The target was a bacterial STAS domain-containing protein.

Target sequence: MPEFSVTTEIRDQPRVVIVRTVGYIDDHAGEKIKKVVQALMEKGEKNFLFSFGGSPVINSTGIACLLEVCEEIGFSLQGKVAFCCLSKAIAEVFRMMGITSVYQIYDQEESALPGFSR

Starting nanobody, numbered sequentially along the chain: QVQLVESGGGLVQAGASLRLSCAASGSFGSFDDAIMGWYRQAPGKQRELVAAILASAGFTNYADSVKGRFTISRDRAKNMVYLQMNSLKPEDTAVYYCNFLDFSRSGPEESWGQGTQVTVSS

The predicted pose of the binder on its target:
């Protein structure tokens, strides 16, 4: 079983944190994502792209944690959130829960970057 | 496989209320690792999402056409989901289907009820 991991890359022009995950997104994964994002928000980052290419599956508690993090970004800093590289499973979950009506979803990381220039 | 049993449909006058119920039973990973929802299909139209609830956290989503009139809710002890439909309009006439999306496993699995007819007369 692969362990869950989170890595980040800060891109400039536009400024955005790419949050890349590998592994199953459950409540433990959600808390790790939350801690990573909160630390970067404390350093002044406001734009986050969640890249889930390595995470084909999410559960209910993972979704709950993720939504809380996304609300913090929007509430606290007037920041932007987008998602990319979603599996079919996660895309269907996001569609049913209305996440696709609130946040932009992109196929790939590079196609998402221009969305943060506005 | 999850089995879904809907109840509560019927014929009502415009402006009335109905409450749909859906009981989930059977083999699934976890009831809390699911989205339950209601879809509807009117004659000649595609099936559309009406409301969804994330079973573990109570987060909800509604179609724009029903916001403020319909409320989805859950009874965790009974593995039930409900759709309270208020201020019904003739445009709400459709077969309503309960849906269960199990995403606790690597591939999502959907289950559907048989549907219950709601008819709203003007």
């Amino acid at each position: 079983m692969p362990e869950f991991s989170v890595t980040t890359e800060i891109r400039d022009q536009p400024r955005v944190v790419i949050v890349r995950t590998v592994g199953y997104i459950d409540d433990h994964a959600g808390e790790k994502i939350k801690k990573v994002v909160q630390a970067l928000m404390e350093k002044g980052e406001k734009n986050f792209l969640f890249s889930f290419g390595g995470s084909p599956v999410i559960n209910s508690t993972g979704i709950a944690c993720l939504l809380e993090v996304c609300e913090e970004i929007g509430f606290s800093l007037q920041g932007k959130v987008a998602f990319c590289c979603l599996s079919k499973a996660i895309a269907e979950v996001f569609r049913m829960m209305g996440i696709t009506s609130v946040y932009q979803i992109y196929d790939q990381e590079e196609s998402a970057l221009p969305g943060f220039s506005r | 496989q999850v089995q879904l049993v809907e109840s509560g449909g019927g014929l009502v006058q415009a402006g009335a209320s109905l409450r749909l119920s859906c009981a989930a039973s059977g083999s699934f990973g976890s009831f809390d690792d699911a989205i339950m929802g209601w879809y509807r299909q009117a004659p000649g139209k595609q099936r559309e999402l009406v409301a969804a609830i994330l079973a573990s956290a109570g987060f909800t989503n509604y179609a724009d056409s029903v916001k403020g009139r319909f409320t989805i809710s859950r009874d965790r002890a009974k593995n039930m989901v409900y759709l309270q439909m208020n201020s019904l309009k003739p445009e709400d006439t459709a077969v309503y289907y309960c849906n269960f999306l199990d995403f606790s496993r690597s591939g999502p699995e959907e289950s559907w009820g048989q549907g219950t007819q709601v008819t709203v007369s003007s």

All structures and changes in binding described here were computed, and none was measured.

## Trial 1: Ser104

The first mutation put tyrosine in place of the binder's Ser104, a CDR3 residue with no steady hold on the target. Against the template, at this point the starting nanobody, the predicted effect on binding was inconsequential.

The tyrosine found no lasting partner either, which probably explains why its large ring added nothing. Elsewhere, the binder's Ile35, Leu101 and Phe103 lost touch with the target's Val93, Met96 and Ile63, respectively, at no evident cost. The template stayed as it was.

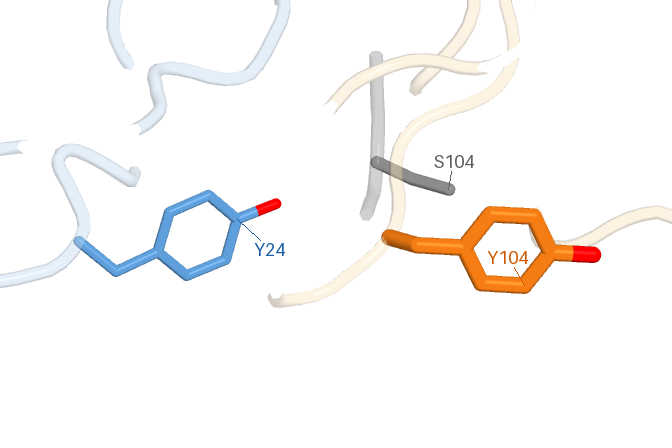
Tyrosine in place of binder Ser104 beside target Tyr24, with the old side chain in gray, the new one in orange and the target in blue. The close-ups each come from a single predicted structure, whose polar contacts are dashed; the text follows the consensus of the predictions, so the two can differ.

## Trial 2: Asn61

Phenylalanine went in place of Asn61 in the binder's CDR2. The asparagine had donated a hydrogen bond to the backbone of the target's Met96, near the end of a helix, and rested against Met97. This mutation was predicted to hurt binding badly.

The variant could not be placed on the target with confidence, and it was dropped. Phenylalanine has no polar group to offer a backbone carbonyl, so the lost hydrogen bond was a likely cause, perhaps compounded by the bulk of the ring.

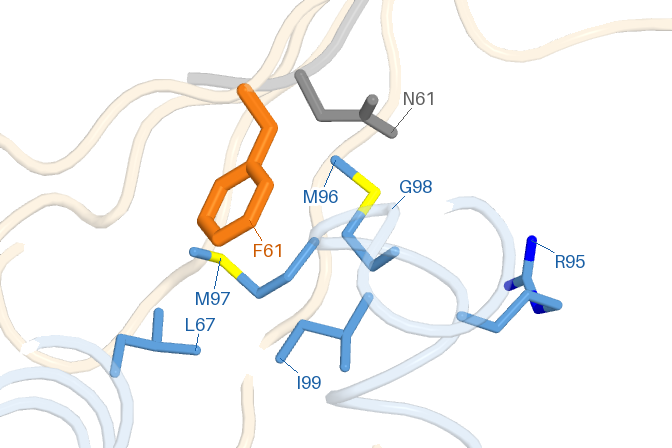
Phenylalanine in place of binder Asn61, with target Leu67 and Arg95 through Ile99.

## Trial 3: Leu54

Alanine was tried in place of the binder's Leu54, a CDR2 residue that lay against the target's Ser60, Ile63 and Met97. In the model, the variant behaved as a severely compromised binder.

No reliable complex emerged. The leucine had bridged two helical stretches of the target, and a lone methyl group could hardly span that distance. The shorter side chain probably left a gap in the hydrophobic middle of the interface. The template kept its leucine.

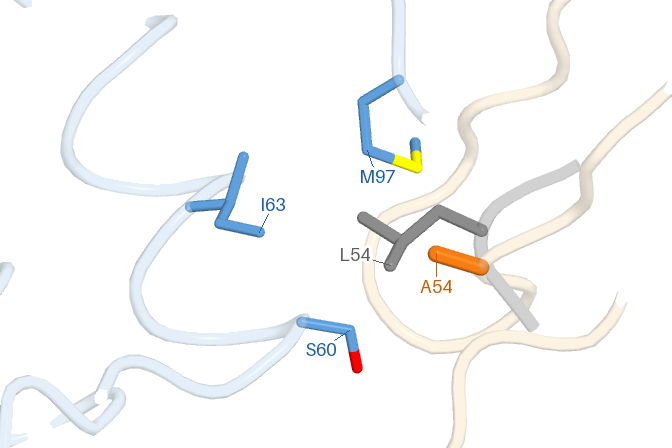
Alanine in place of binder Leu54, with target Ser60, Ile63 and Met97.

## Trial 4: Glu110

This trial put leucine in place of Glu110, a residue of the binder's CDR3 that made no consistent contact with the target. Compared with the template, the variant's predicted binding was judged worse.

The leucine did not engage the target either, although the binder's Asp33 gained hydrogen bonds to the target's Ser60. These contacts did not explain the decline. Exchanging the acid for a hydrophobic group was evidently no help here, and the mutation was discarded.

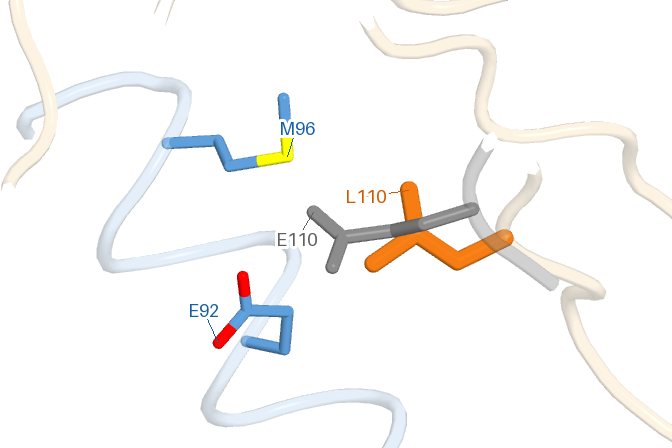
Leucine in place of binder Glu110, with target Glu92 and Met96.

## Trial 5: Pro108

The binder's Pro108, in CDR3, sat against Ala89 on a target helix. Given serine in place of this proline, the variant was expected to roughly equal the template in binding.

The serine only grazed Ala89. Since both the close contact and the rigid proline ring could be given up, this position seemed to contribute little. The template was unchanged.

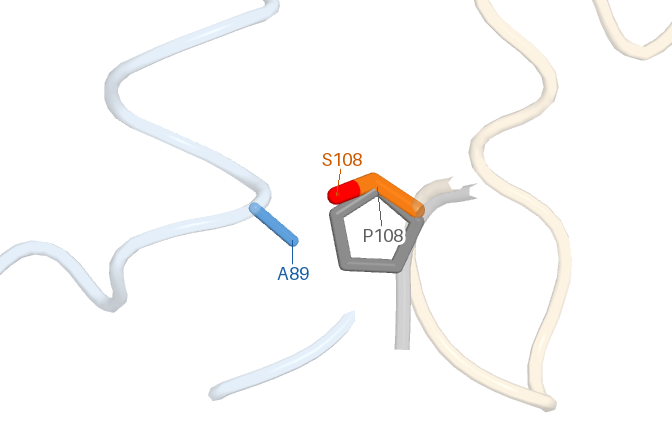
Serine in place of binder Pro108, with target Ala89.

## Trial 6: Arg105

Asparagine was put in place of the binder's Arg105, a CDR3 residue that just brushed the target's Val57. The computed verdict was that the exchange made little difference.

The asparagine had no stable contact. The binder's Leu54 picked up the target's Ala64, while binder Asp32 lost its backbone hydrogen bond to target Ser60, and binder Ile35 and Phe103 slipped off target Val93 and Ile63. Neither the length nor the charge of the arginine appeared essential, but with nothing gained it stayed.

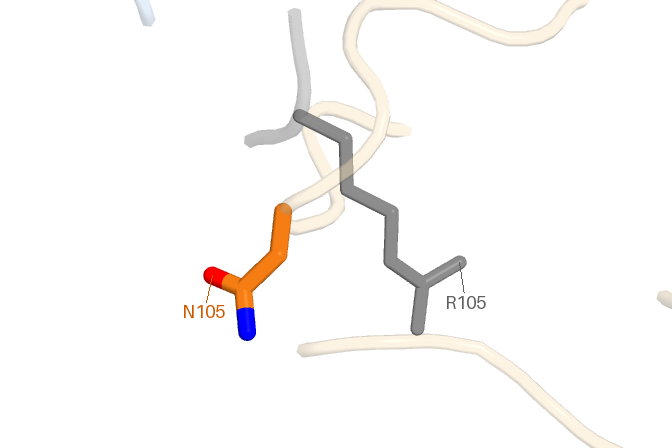
Asparagine in place of binder Arg105, with the old binder laid onto the new pose and no target residue near enough to draw.

## Trial 7: Leu101 and Arg105

Two CDR3 mutations came together: alanine in place of Leu101 and histidine in place of Arg105. The leucine had leaned on the target's Glu92 and Met96, whereas the arginine hardly reached its Val57. The pair was predicted to do great harm to binding.

The model gave no trustworthy arrangement of the two proteins. Shortening Leu101 was the more plausible cause, as it removed hydrophobic cover from Met96 and position 105 had already tolerated asparagine. Neither mutation was tried alone, however, so the blame could not be assigned. Both were dropped.

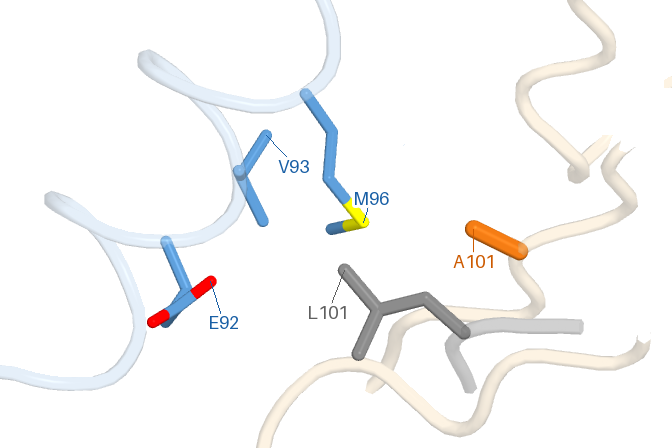
Alanine in place of binder Leu101, with target Glu92, Val93 and Met96.

## Trial 8: Ile53

Leucine went in place of Ile53, a residue of the binder's CDR2 in marginal contact with the target's Met97. The variant behaved computationally as a binder equivalent to the template.

Even that faint contact disappeared. The two side chains share their size and hydrophobicity, and moving the branch point probably mattered little at a position so loosely involved with the target. Isoleucine was retained.

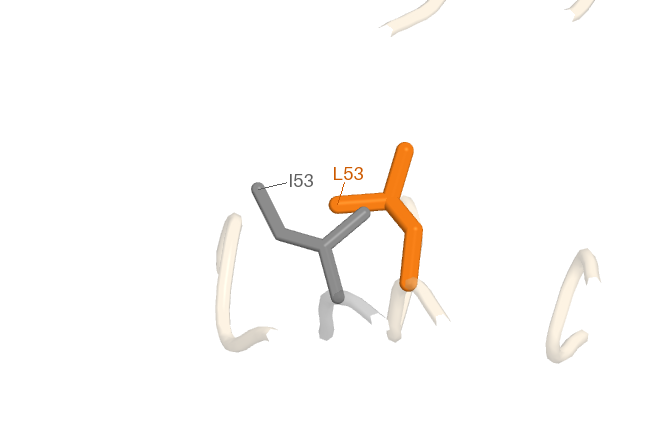
Leucine in place of binder Ile53, with no target residue close enough to be shown.

## Trial 9: Thr60

Serine was tried in place of the binder's Thr60, another CDR2 residue that only skimmed the target's Met97. When the variant was set against the template, its modelled binding was judged about the same.

The serine touched Met97 just as lightly. It kept the hydroxyl and gave up a methyl group that had apparently done little at the interface. The template did not change.

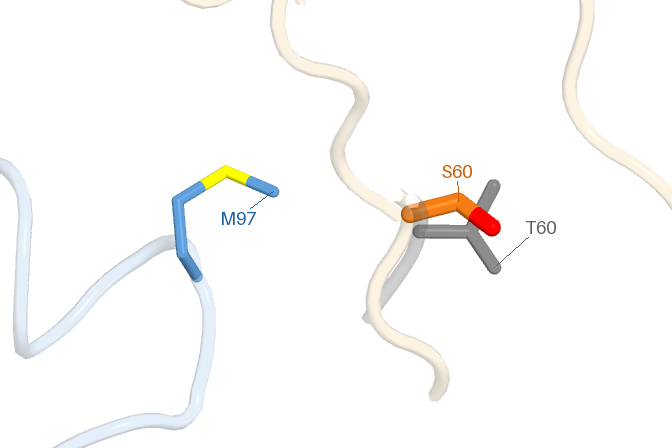
Serine in place of binder Thr60, with target Met97.

## Trial 10: Asn61

The binder's Asn61 hydrogen bonded to the backbone of target Met96 and lay against Met97. With serine in place of Asn61, the variant was expected to fall far short of the template.

No dependable binding pose was found, and the mutation was rejected. Serine is small and polar, so excess bulk could not be the whole story at this position. Its hydroxyl was probably too close to the binder's main chain to reach the carbonyl served by the asparagine amide.

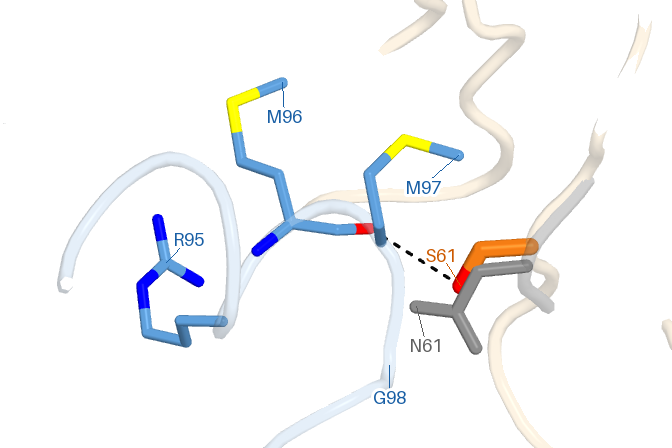
Serine in place of binder Asn61, with target Arg95, Met96, Met97 and Gly98.

## Trial 11: Pro108

Methionine was put in place of the binder's Pro108, whose ring rested on the target's Ala89. The calculation rated the mutation as essentially neutral for binding.

The longer side chain kept Ala89 and also reached the target's Glu92. Together with the serine result, this suggested a permissive edge of the interface, where neither more nor less contact counted for much. Proline remained in the template.

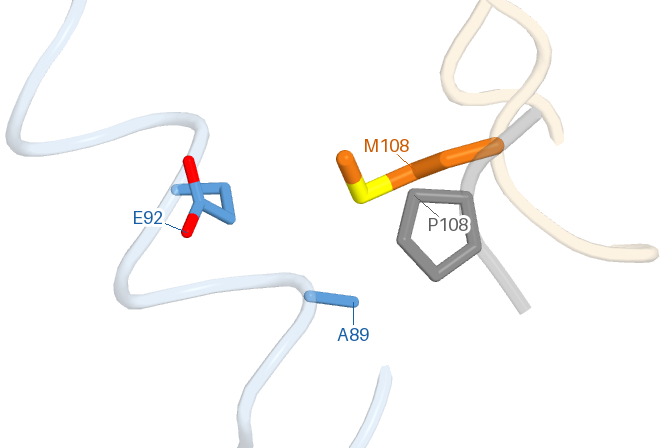
Methionine in place of binder Pro108, with target Ala89 and Glu92.

## Trial 12: Asp102

This trial put leucine in place of Asp102, which lay in the binder's CDR3 between two contacting residues but had no steady target partner itself. The mutation was predicted to help binding.

The leucine also stayed clear of the target. The gains came elsewhere, with the binder's Leu54 settling on target Ala64 and its Arg105 on target Tyr24. The effect was therefore probably indirect: replacing a charged side chain with a hydrophobic one may have changed how CDR3 sat. This variant became the template.

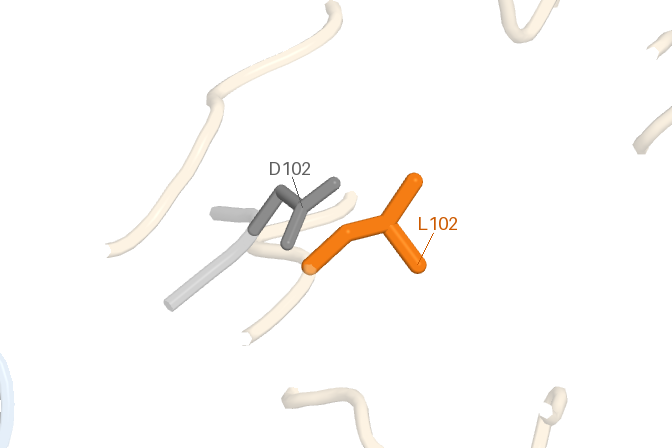
Leucine in place of binder Asp102, with no target residue within drawing range.

## Trial 13: Asn61

Tryptophan went in place of the binder's Asn61, which in the new template bonded to the backbone of target Met96 and touched both Met97 and Gly98. The variant was modelled as a much poorer binder.

It yielded no convincing complex and was set aside. Tryptophan can donate a hydrogen bond, but its donor is fixed in a large, rigid ring system that was unlikely to reproduce the position of the asparagine amide.

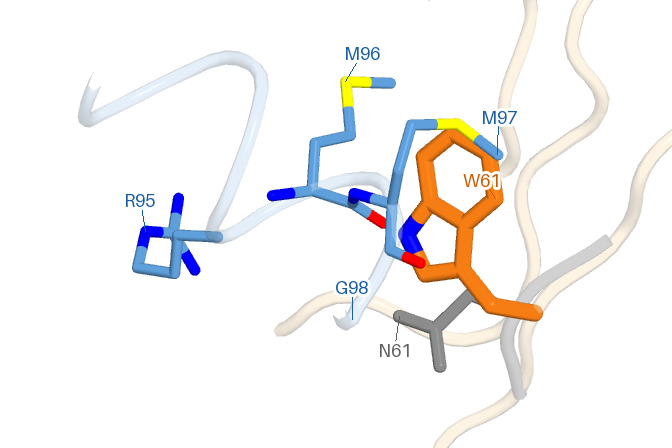
Tryptophan in place of binder Asn61, with the variant laid onto the earlier design's pose beside target Arg95 through Gly98.

## Trial 14: Phe103

Leucine was tried in place of the binder's Phe103. This CDR3 ring had spread across the target's Ile58, Asn59, Ser60, Ile63 and Val93. Weighed against the template, the variant's predicted binding came out better.

The leucine kept only Asn59 and Ser60, and the binder's Ser56 lost its hydrogen bond and packing with target Ser60. Meanwhile, binder Arg105 gained a backbone hydrogen bond to target Tyr24. The smaller side chain may have let CDR3 settle more comfortably against the target's loops, although the contacts alone did not establish this. Leu103 joined Leu102 in the template.

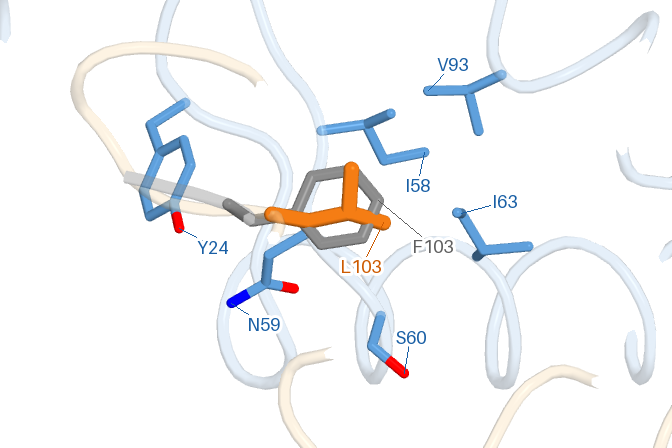
Leucine in place of binder Phe103, with target Tyr24, Ile58, Asn59, Ser60, Ile63 and Val93.

## Trial 15: Phe59 and Arg105

The binder received tyrosine in place of Phe59 and isoleucine in place of Arg105. The CDR2 phenylalanine had covered the target's Ala64 and Leu67, while the arginine had lain against its Tyr24 and made a backbone hydrogen bond to it. Given both mutations, the variant was expected to match the template.

The tyrosine covered the same helical patch. The isoleucine preserved both interactions with Tyr24 and added the target's Met1, and binder Ser56 regained a hydrogen bond to the backbone of target Ser60. The likeliest reading was that each replacement kept what mattered, though offsetting effects could not be excluded. Neither was carried forward.

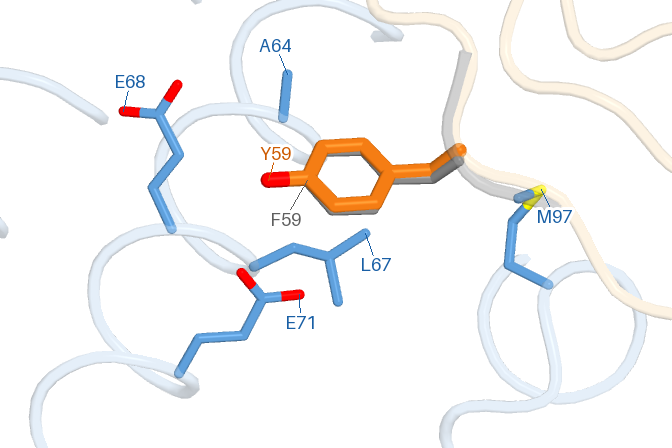
Tyrosine in place of binder Phe59, with target Ala64, Leu67, Glu68, Glu71 and Met97.

## Trial 16: Asp33 and Asn61

Threonine in place of the binder's Asp33 was combined with arginine in place of its Asn61. The aspartate, in CDR1, had scarcely touched target Ser60, and the asparagine had held the Met96 backbone while contacting Met97 and Gly98. The predicted effect of the pair was detrimental.

The arginine still lay on Met97 and Gly98 but made no hydrogen bond to Met96. The threonine met target Asn59 and formed a main-chain hydrogen bond with target Ser60, which also gained backbone bonds from binder Ala34 and Ala55 but lost the one from Asp32. The binder's Ile35 reached target Val93, while its Ala52 left Met96 and its Leu103 left Ser60. The missing Met96 bond fitted the earlier results at position 61, but the two mutations could not be separated. Both were discarded.

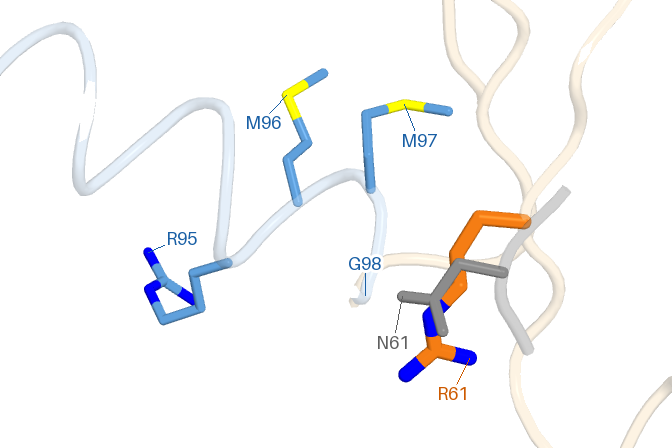
Arginine in place of binder Asn61, with target Arg95, Met96, Met97 and Gly98.

## Trial 17: Asn61

Lysine alone went in place of the binder's Asn61, the hydrogen bond partner of the target's Met96 backbone and a neighbor of Met97 and Gly98. This mutation was computed to weaken binding sharply.

Like arginine, lysine kept the packing and lost the hydrogen bond. The binder's Asp33, Ala34 and Ser56 made new contacts with target Asn59, Ser60 and Thr61, respectively, but its Leu103 came off Ser60 and its Arg105 lost the bond to Tyr24. Touching Met97 and Gly98 was apparently no substitute for a well-placed amide. Asparagine stayed.

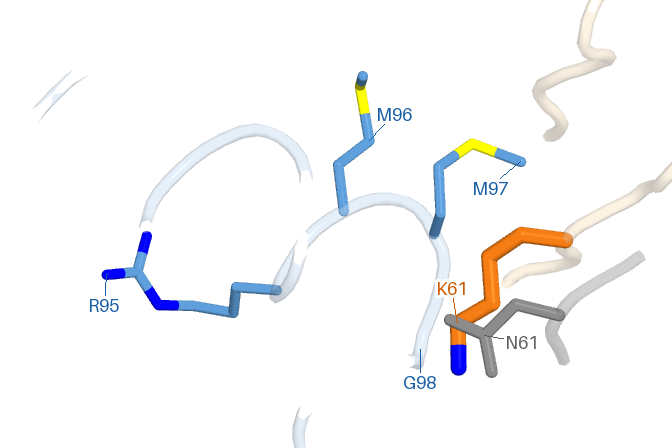
Lysine in place of binder Asn61, with target Arg95 through Gly98.

## Trial 18: Ala55 and Glu110

This trial paired glycine in place of Ala55, in the binder's CDR2, with arginine in place of Glu110, in its CDR3. Neither original residue had a steady target contact. In the prediction, the variant behaved as an improved binder.

The arginine formed a salt bridge with the target's Glu92. The glycine barely met target Ser60, but its neighbor, binder Ser56, now packed against that residue and hydrogen bonded with it. Glycine's flexibility may have let the loop close in, while the arginine supplied a complementary charge that leucine at position 110 had lacked. The individual contributions remained unknown, and both mutations were kept.

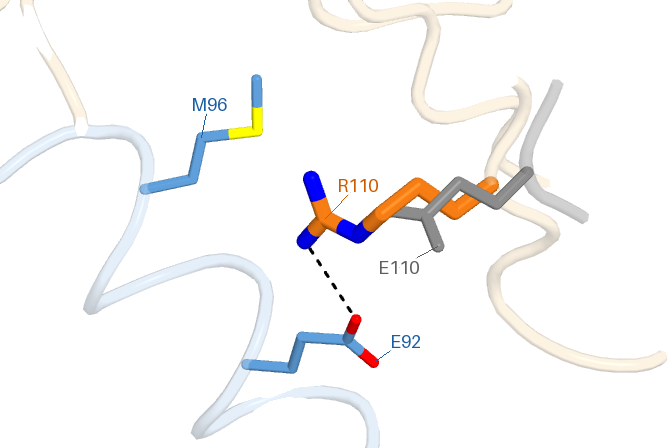
Arginine in place of binder Glu110, with target Glu92 and Met96.

## The resulting design

The best design overall carried Gly55, Leu102, Leu103 and Arg110. It was predicted to bind far better than the starting nanobody, with a confidently modelled interface.

Final sequence: QVQLVESGGGLVQAGASLRLSCAASGSFGSFDDAIMGWYRQAPGKQRELVAAILGSAGFTNYADSVKGRFTISRDRAKNMVYLQMNSLKPEDTAVYYCNFLLLSRSGPERSWGQGTQVTVSS

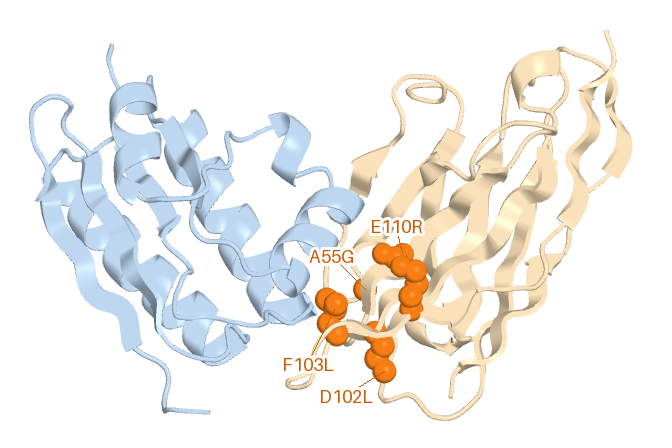
The whole final complex, with the target in pale blue, the binder in pale orange and the side chains that differ from the start as orange spheres.

## What the target wants

The predictions favored hydrophobic cover over the target's Met96 and Met97, supplied by the binder's Ile35, Leu49, Ala52, Leu54 and Leu101. Leu54 also reached target Ile63 and Ala64, and an aromatic ring at binder position 59 continued the cover to Leu67. The clearest preference was for asparagine at binder position 61, bonded to the Met96 backbone. Aromatic, shorter and positively charged replacements all fared worse, arginine as part of a pair.

Around that center, the models favored hydrogen bonds from binder Asp32 and Ser56 to target Ser60, leucine at binder positions 102 and 103, and Gly55 together with an Arg110 facing target Glu92. Binder positions 53, 60, 104, 105 and 108 tolerated the single or conservative changes tried, without predicted gain. The predictions argued against replacing Asn61, trimming Leu54 or putting leucine at 110, and less certainly against trimming Leu101. Extra contacts alone were a poor guide to predicted binding.